# Mutating a minibinder against an NADP-dependent oxidoreductase

The surface covered by this binder, on an NADP-dependent oxidoreductase from Microbacteriaceae, consisted largely of loops. It offered hydrophobic patches, exposed backbone at glycines, and a scattering of arginines and lysines.

Target sequence: MSKAVGYSEYGGPEVLEVIEVPEPHAGDGEVRVAVRAAGLNPFDFKVRRGGYIPNHQLPSLQGAEFAGVIDEVGAGVTGWSVGDEVLGWIGRGAQAEYVVVPASQIAAKPAGLDWAVAAGIGLVANTARRSVDSLELGPDDTVLVTAAAGGVGIVTVQFAKATGATVVGTASEANHEFLRGLGVIPVAYGDIPGGTSELERLRAAVPGDYTAALDTIGGNAIRIALALGIPPERINTVADRGAIDELGVNGVGGGKKTSAELAEFARQAADGELVIPIRGTYQLSDVVAAFEDAETGHGLGKVVLLVP

Starting binder, 70 residues: SELEEFLDDVEDALRDFKKEFPENRDFFDDGLDYVDYLRERAENGESSEEELMEAAKKMLDEHKFEFGEY

Predicted complex (target, then binder):
Amino acid sequence: MSKAVGYSEYGGPEVLEVIEVPEPHAGDGEVRVAVRAAGLNPFDFKVRRGGYIPNHQLPSLQGAEFAGVIDEVGAGVTGWSVGDEVLGWIGRGAQAEYVVVPASQIAAKPAGLDWAVAAGIGLVANTARRSVDSLELGPDDTVLVTAAAGGVGIVTVQFAKATGATVVGTASEANHEFLRGLGVIPVAYGDIPGGTSELERLRAAVPGDYTAALDTIGGNAIRIALALGIPPERINTVADRGAIDELGVNGVGGGKKTSAELAEFARQAADGELVIPIRGTYQLSDVVAAFEDAETGHGLGKVVLLVP
Amino acid sequence: SELEEFLDDVEDALRDFKKEFPENRDFFDDGLDYVDYLRERAENGESSEEELMEAAKKMLDEHKFEFGEY
């Protein structure tokens, strides 16, 4: 028997439990990973709350990304050995003591990369990569990144900066100095009663026109991008499917993951080329508190579960 | 019928997603079960064809957004 995070009813973080499950074992073409850390993502709680994936079956396990140590290697697997340090992705079940995955869904963890960073980087970097690439940015672009301090947002600004574009990111004031350190022009979101509007501050932040937006939060943020004069075909959202139909913006963010890309993201993190702030680490047994933190929608970067 | 053809198309799309994104097969299987549920509602006269097509379209669009590449 081993421990895993699961839930038997839809709801808030309070429905999460650490449950006992039969210990999984690697089959043909698979490895088993003794998990050291597992990432938290909005997909986790969107599904848990109900109504996001119709007919999602209960009880359910949780977690789409992990880092850990291989402790079983299934038949037909080449290139991996027991003891190898890896990071990877899966549909669900990563928030557990063990996860079994196809050998094609892991990459080597660079020596010295922190476990929490390795476990938290894969999904946000993949999403940010697809989003940034979708707009084919370059040095002549001025790009708005919404919710720029969040998990996806913080990677999005770094990938956008790498294109040579001027990057403006909306975030709470507490995170502005961090964003400036990445070369991003920070702007506080939200209208200030009796003061300036978000739109006014965004217009004042740069001398010219905005040419693109990379939305990570949805809602009014997309309408602000439109009000800045950005054409809908130059706006991409990873957070607001409804805006695609309603406003004609792009929705590129998902797609096929590869172990080669995951390895490159891990290398960038290990070398300091990509910074993934970890704002909180929680033991597996504290998963309710971890999701209460993650679901606030505030704070810099990622929350991660640690597994002893 | 138009509904039957649309539900067949949604089912085919979900099966293609299972092949392309096997790590998420459980969510696509949930979607296939949902298509069967919508067929049952149609057979029983429990919802209009318009409502059933909208529900199936909404699910397919959500899967494309969350998992697909477009």

Binding was never measured; every structure and outcome described here was predicted by computation.

In the starting model, binder F27 in helix 2 and F67 in helix 3 shared the hydrophobic patch at target F43 and I53. Binder F65 lay against a second patch around target V238, A239 and I244, while binder D26 and D61 formed salt bridges with target R92 and R241, respectively. Each variant was made from the running best, initially this design, and compared with it.

## Y37Q

With Y37Q in helix 2, predicted affinity rose sharply. The tyrosine had made no lasting contact with the target, whereas the glutamine hydrogen-bonded to target N55. A flexible amide can both donate and accept hydrogen bonds, which plausibly suited this polar loop. Elsewhere, binder E66 gained contact with target I53, although hydrogen bonds to target W89 and H56 were lost. Y37Q was carried forward.

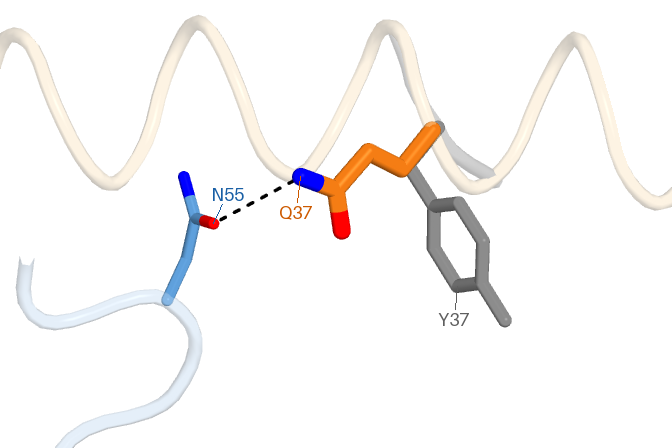
Y37Q beside target N55, with the old side chain in gray, the new one in orange and the target in blue. These views use one predicted model apiece and draw its polar contacts as dashes; the discussion ignores those that don't recur across predictions.

## N24Y

The loop mutation N24Y came out far behind in the prediction. The asparagine had only grazed target G91, and the variant could not be placed reliably on the target. A bulky ring may have been hard to accommodate in the loop as it then stood.

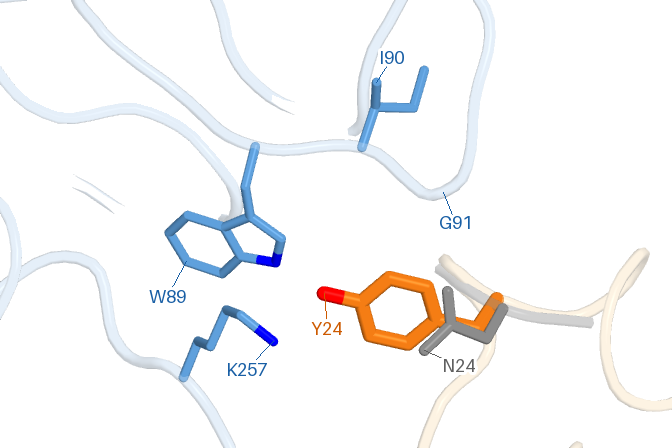
N24Y overlaid on the earlier design's pose, with target W89, I90, G91 and K257.

## F21Q and G31A

Combining F21Q in the loop with G31A in helix 2 gave much lower predicted affinity. Binder F21 had rested against target G255 and K256, while G31 had no regular partner. No dependable binding mode emerged, so the loss of the ring could not be separated from the added methyl group.

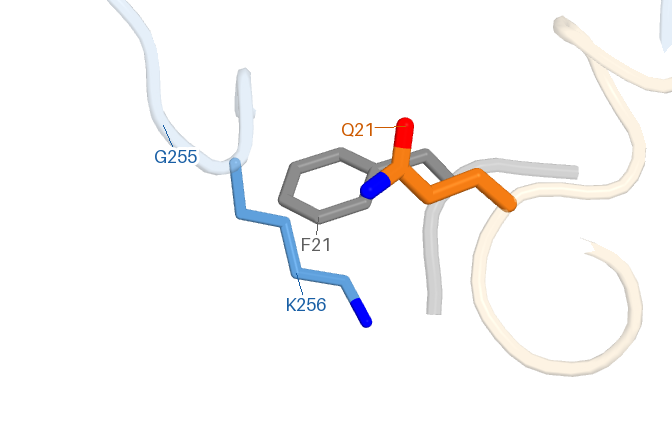
F21Q superimposed on the earlier design's pose, near target G255 and K256.

## Y34F, F65A and F67L

Y34F in helix 2, with F65A and F67L in helix 3, was predicted to destabilize the complex severely. Binder Y34 had contacted target P54 and N55, and each phenylalanine had covered a hydrophobic patch. The new arrangement was uncertain. Lost nonpolar surface is a reasonable explanation, though no mutation was tested alone.

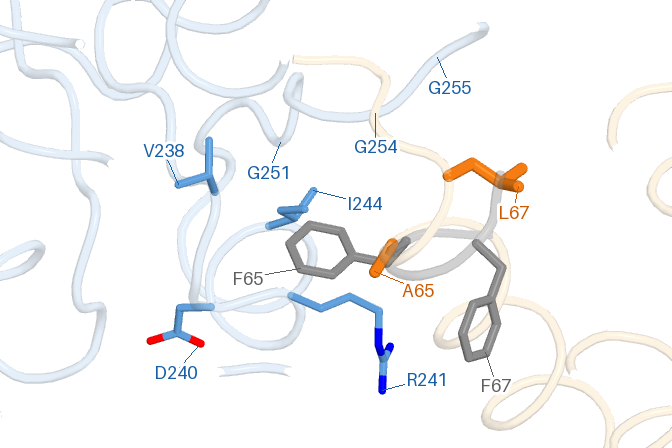
F65A and F67L on the earlier design's pose, with target V238, R241, I244 and G255 among the residues drawn.

## E20D

Predicted affinity fell steeply with E20D in helix 1. Binder E20 had hydrogen-bonded through its backbone to target K256, and the variant had no trustworthy placement. Aspartate retains both that backbone and the negative charge, so the contacts did not explain the drop.

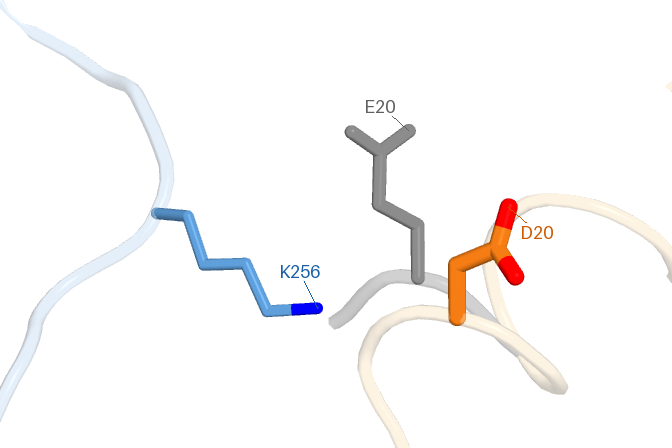
E20D overlaid on the earlier design's pose, beside target K256.

## D30M and M59R

The modelled interface deteriorated greatly under D30M in helix 2 and M59R in helix 3. Binder D30 had made a backbone hydrogen bond to target N55, and M59 had leaned on target P54. The new contacts were unresolved, but either a greasy side chain by a polar loop or a charge against proline could have been unfavorable.

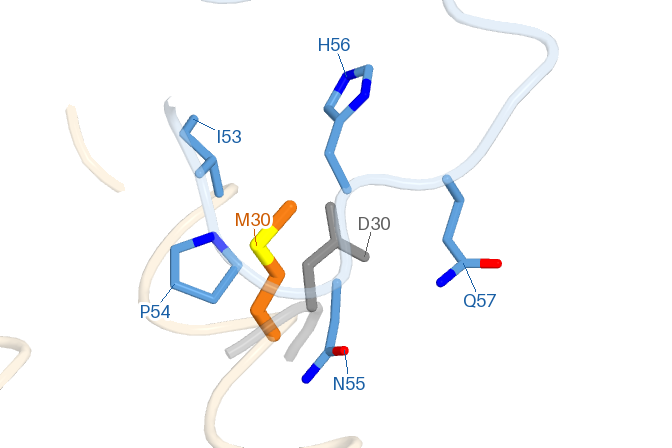
D30M alongside target I53, P54, N55, H56 and Q57.

## F27L and E62N

F27L in helix 2 and E62N in helix 3 together came out ahead in the prediction. Binder F27 had contacted target F43, G91 and R92; leucine settled against F43 and I53, a natural match for an aliphatic side chain. Binder E62 had simply lain against target R241, whereas asparagine hydrogen-bonded to both R241 and the backbone of target Y52.

Binder E23 also regained its hydrogen bond to target W89, while binder E66 and F67 lost touch with target I53. Either mutation might have supplied the benefit, and both joined the running best.

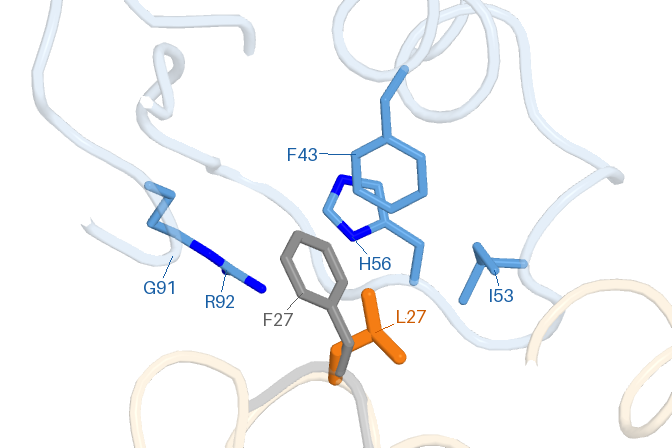
F27L among target F43, I53, H56, G91 and R92.

## A13T and M59L

A13T in helix 1 and M59L in helix 3 left predicted affinity about the same. Neither residue at binder position 13 engaged the target, and leucine took over methionine's nonpolar contact with target P54. A new hydrogen bond from binder K58 to the backbone of target G51 brought no evident advantage. The pair was not kept.

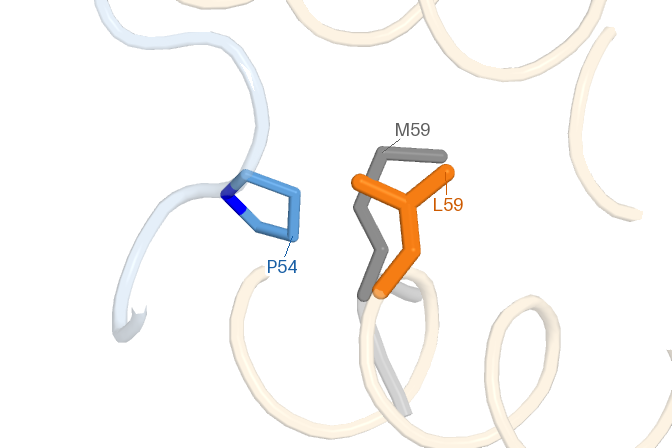
M59L next to target P54.

## E23N, N62D and F65L

The variant carrying E23N in the loop and N62D and F65L in helix 3 finished far behind in the prediction. Binder E23 had hydrogen-bonded to target W89, N62 had bridged target Y52 and R241, and F65 had covered the patch around target V238. With no reliable model, the cause stayed open: asparagine has less reach than glutamate, aspartate lacks the amide's donor, and leucine covers less surface than phenylalanine.

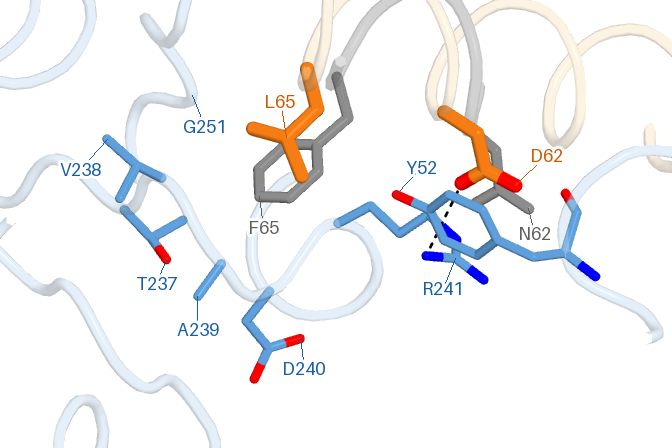
F65L and N62D with target Y52, T237 through R241, and G251.

## D26E

D26E in helix 2 made little difference to predicted affinity. Aspartate had only brushed target R92 in the running best, and the longer glutamate formed a salt bridge with it. Such pairs can yield little because the charges must give up contact with water. The binder kept D26.

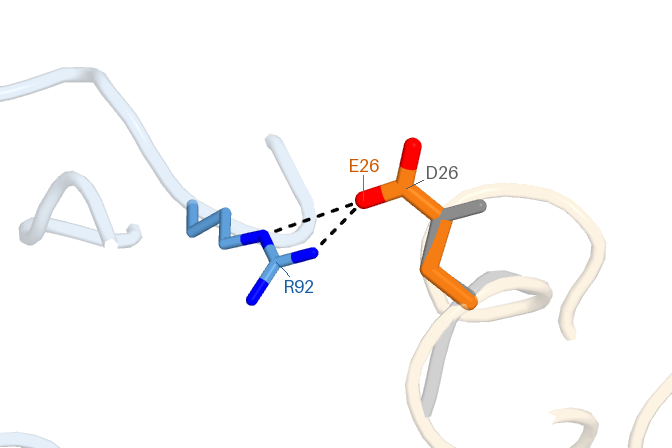
D26E beside target R92.

## E5D, F17L and M59L

With E5D and F17L in helix 1 and M59L in helix 3, the variant drew roughly level in the prediction. Binder positions 5 and 17 stayed out of the interface, and leucine again met target P54. Binder E20 stopped leaning on target K256, at no apparent net cost. The running best was unchanged.

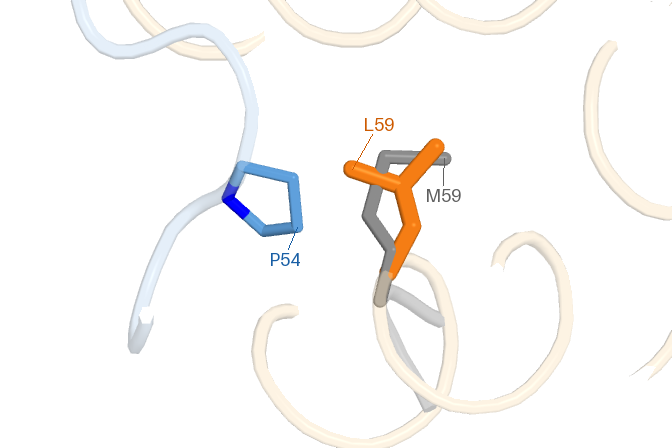
M59L and the neighboring target P54.

## F21Q, N24Y and M59L

The loop mutations F21Q and N24Y, together with M59L in helix 3, were predicted to stabilize the complex. Binder Q21 kept the contact with target K256 but gave up G255. Where N24 had scarcely reached target G91, Y24 lay against target F43 and G91 and hydrogen-bonded to K257, fitting roles for a ring tipped with a hydroxyl. Binder L59 preserved the contact with target P54.

N24Y alone and F21Q with G31A had both fared badly. Perhaps removing one ring made room for another, or the intervening F27L and E62N altered the fit. All three mutations were carried forward.

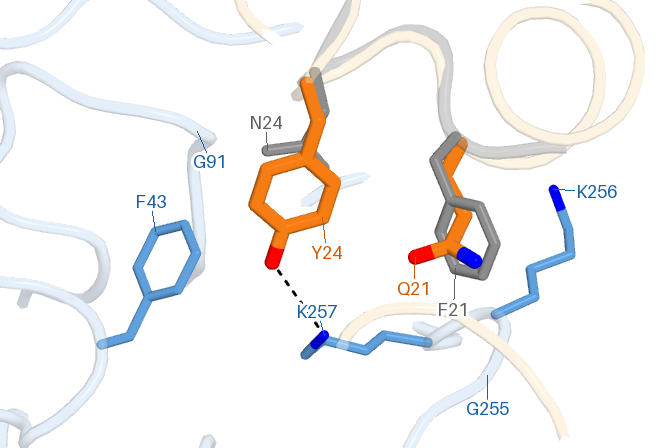
F21Q and N24Y with target F43, G91, G255, K256 and K257.

## E20L, L27F and Y34R

Predicted affinity was far lower after E20L in helix 1 and L27F and Y34R in helix 2. Binder E20 had been marginal, but L27 had nestled against target F43, I53 and H56, and Y34 against target P54 and N55. The variant found no convincing position. Restoring F27 may have crowded binder Y24, which now also touched target F43, though the other mutations could equally have been responsible.

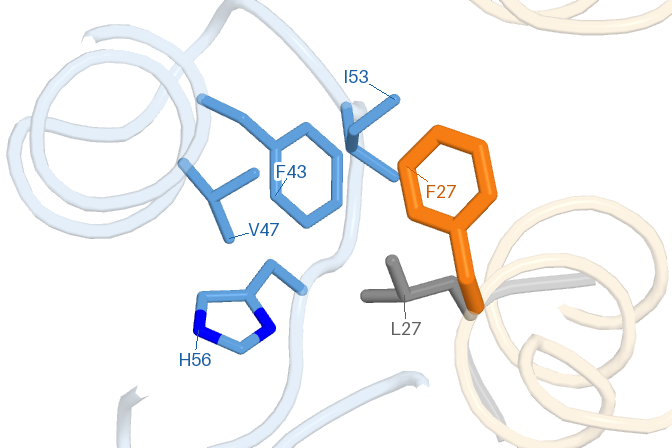
L27F superimposed on the earlier design's pose, with target F43, V47, I53 and H56.

## E20D with Q21 and Y24

This time, E20D left the modelled interface essentially unchanged. Both acids made only glancing contact with target K256, and the mutation was not retained. Its earlier heavy penalty evidently depended on the surrounding design.

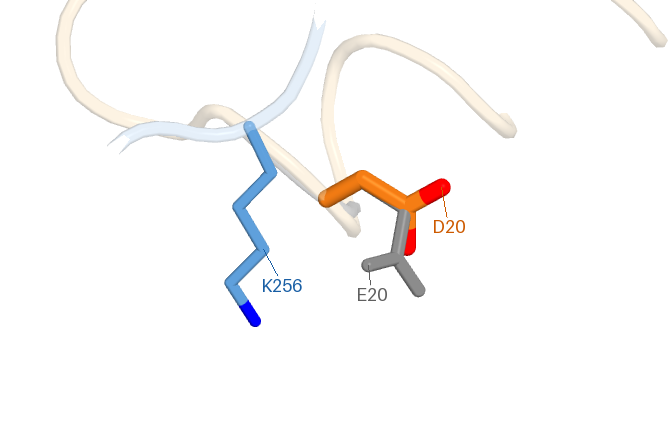
E20D near target K256.

## L59Y

L59Y in helix 3 was predicted to destabilize the complex strongly. Leucine had sat against target P54, and the tyrosine variant could not be positioned with confidence. Since methionine and leucine both fitted here, the rigid, partly polar side chain may have been too bulky.

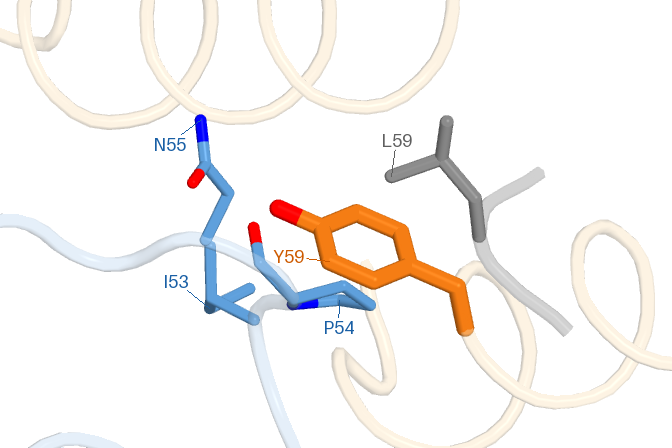
L59Y overlaid on the earlier design's pose, with target I53, P54 and N55.

## D26E with Q21 and Y24

Predicted affinity held about steady when D26E was repeated. Binder D26 already formed a salt bridge with target R92 in this background, and glutamate merely reproduced it, so the running best stood.

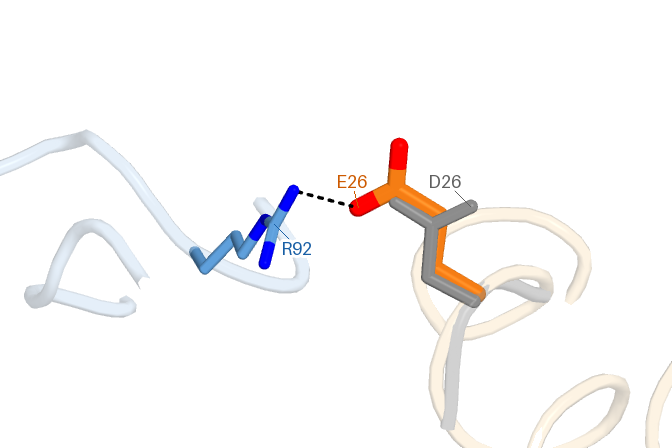
D26E and target R92.

## The resulting design

The overall best carried F21Q, N24Y, F27L, Y37Q, M59L and E62N, and came out far ahead of the start in the prediction, with a confidently modelled interface.

Final sequence: SELEEFLDDVEDALRDFKKEQPEYRDLFDDGLDYVDQLRERAENGESSEEELMEAAKKLLDNHKFEFGEY

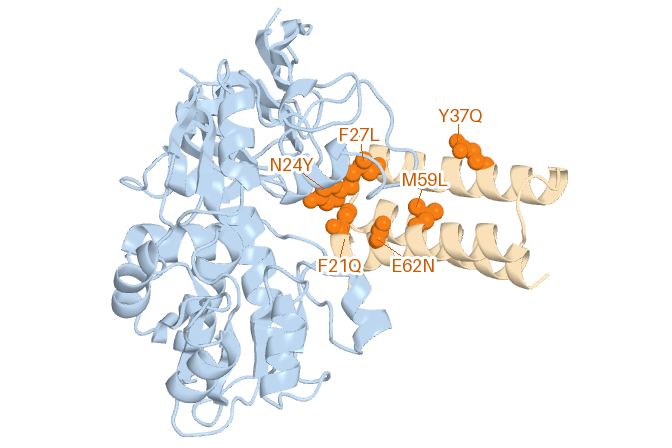
The whole final complex, with the target in pale blue, the binder in pale orange and the side chains that differ from the start as orange spheres.

## What this target wants from a binder

The predictions favored nonpolar cover for target F43 and I53, supplied by binder L27, F67 and, in a compatible background, Y24. The patch around target V238 was covered by the aromatic F65. Against target P54, binder position 59 accepted methionine or leucine.

Around these patches, the favored designs had polar partners: binder E23 for target W89, N62 for target Y52 and R241, and either acid at position 26 for target R92. Glutamine at binder position 37 gave the only gain traceable to a single mutation, although its bond to target N55 was absent from the final model.

The predictions argued against tyrosine at binder position 59. They also disfavored combinations that shrank F65, replaced Y34, or paired M30 with R59, though individual blame remained uncertain. At binder positions 20, 21 and 24, they cautioned against assuming that an outcome in one background would hold in another.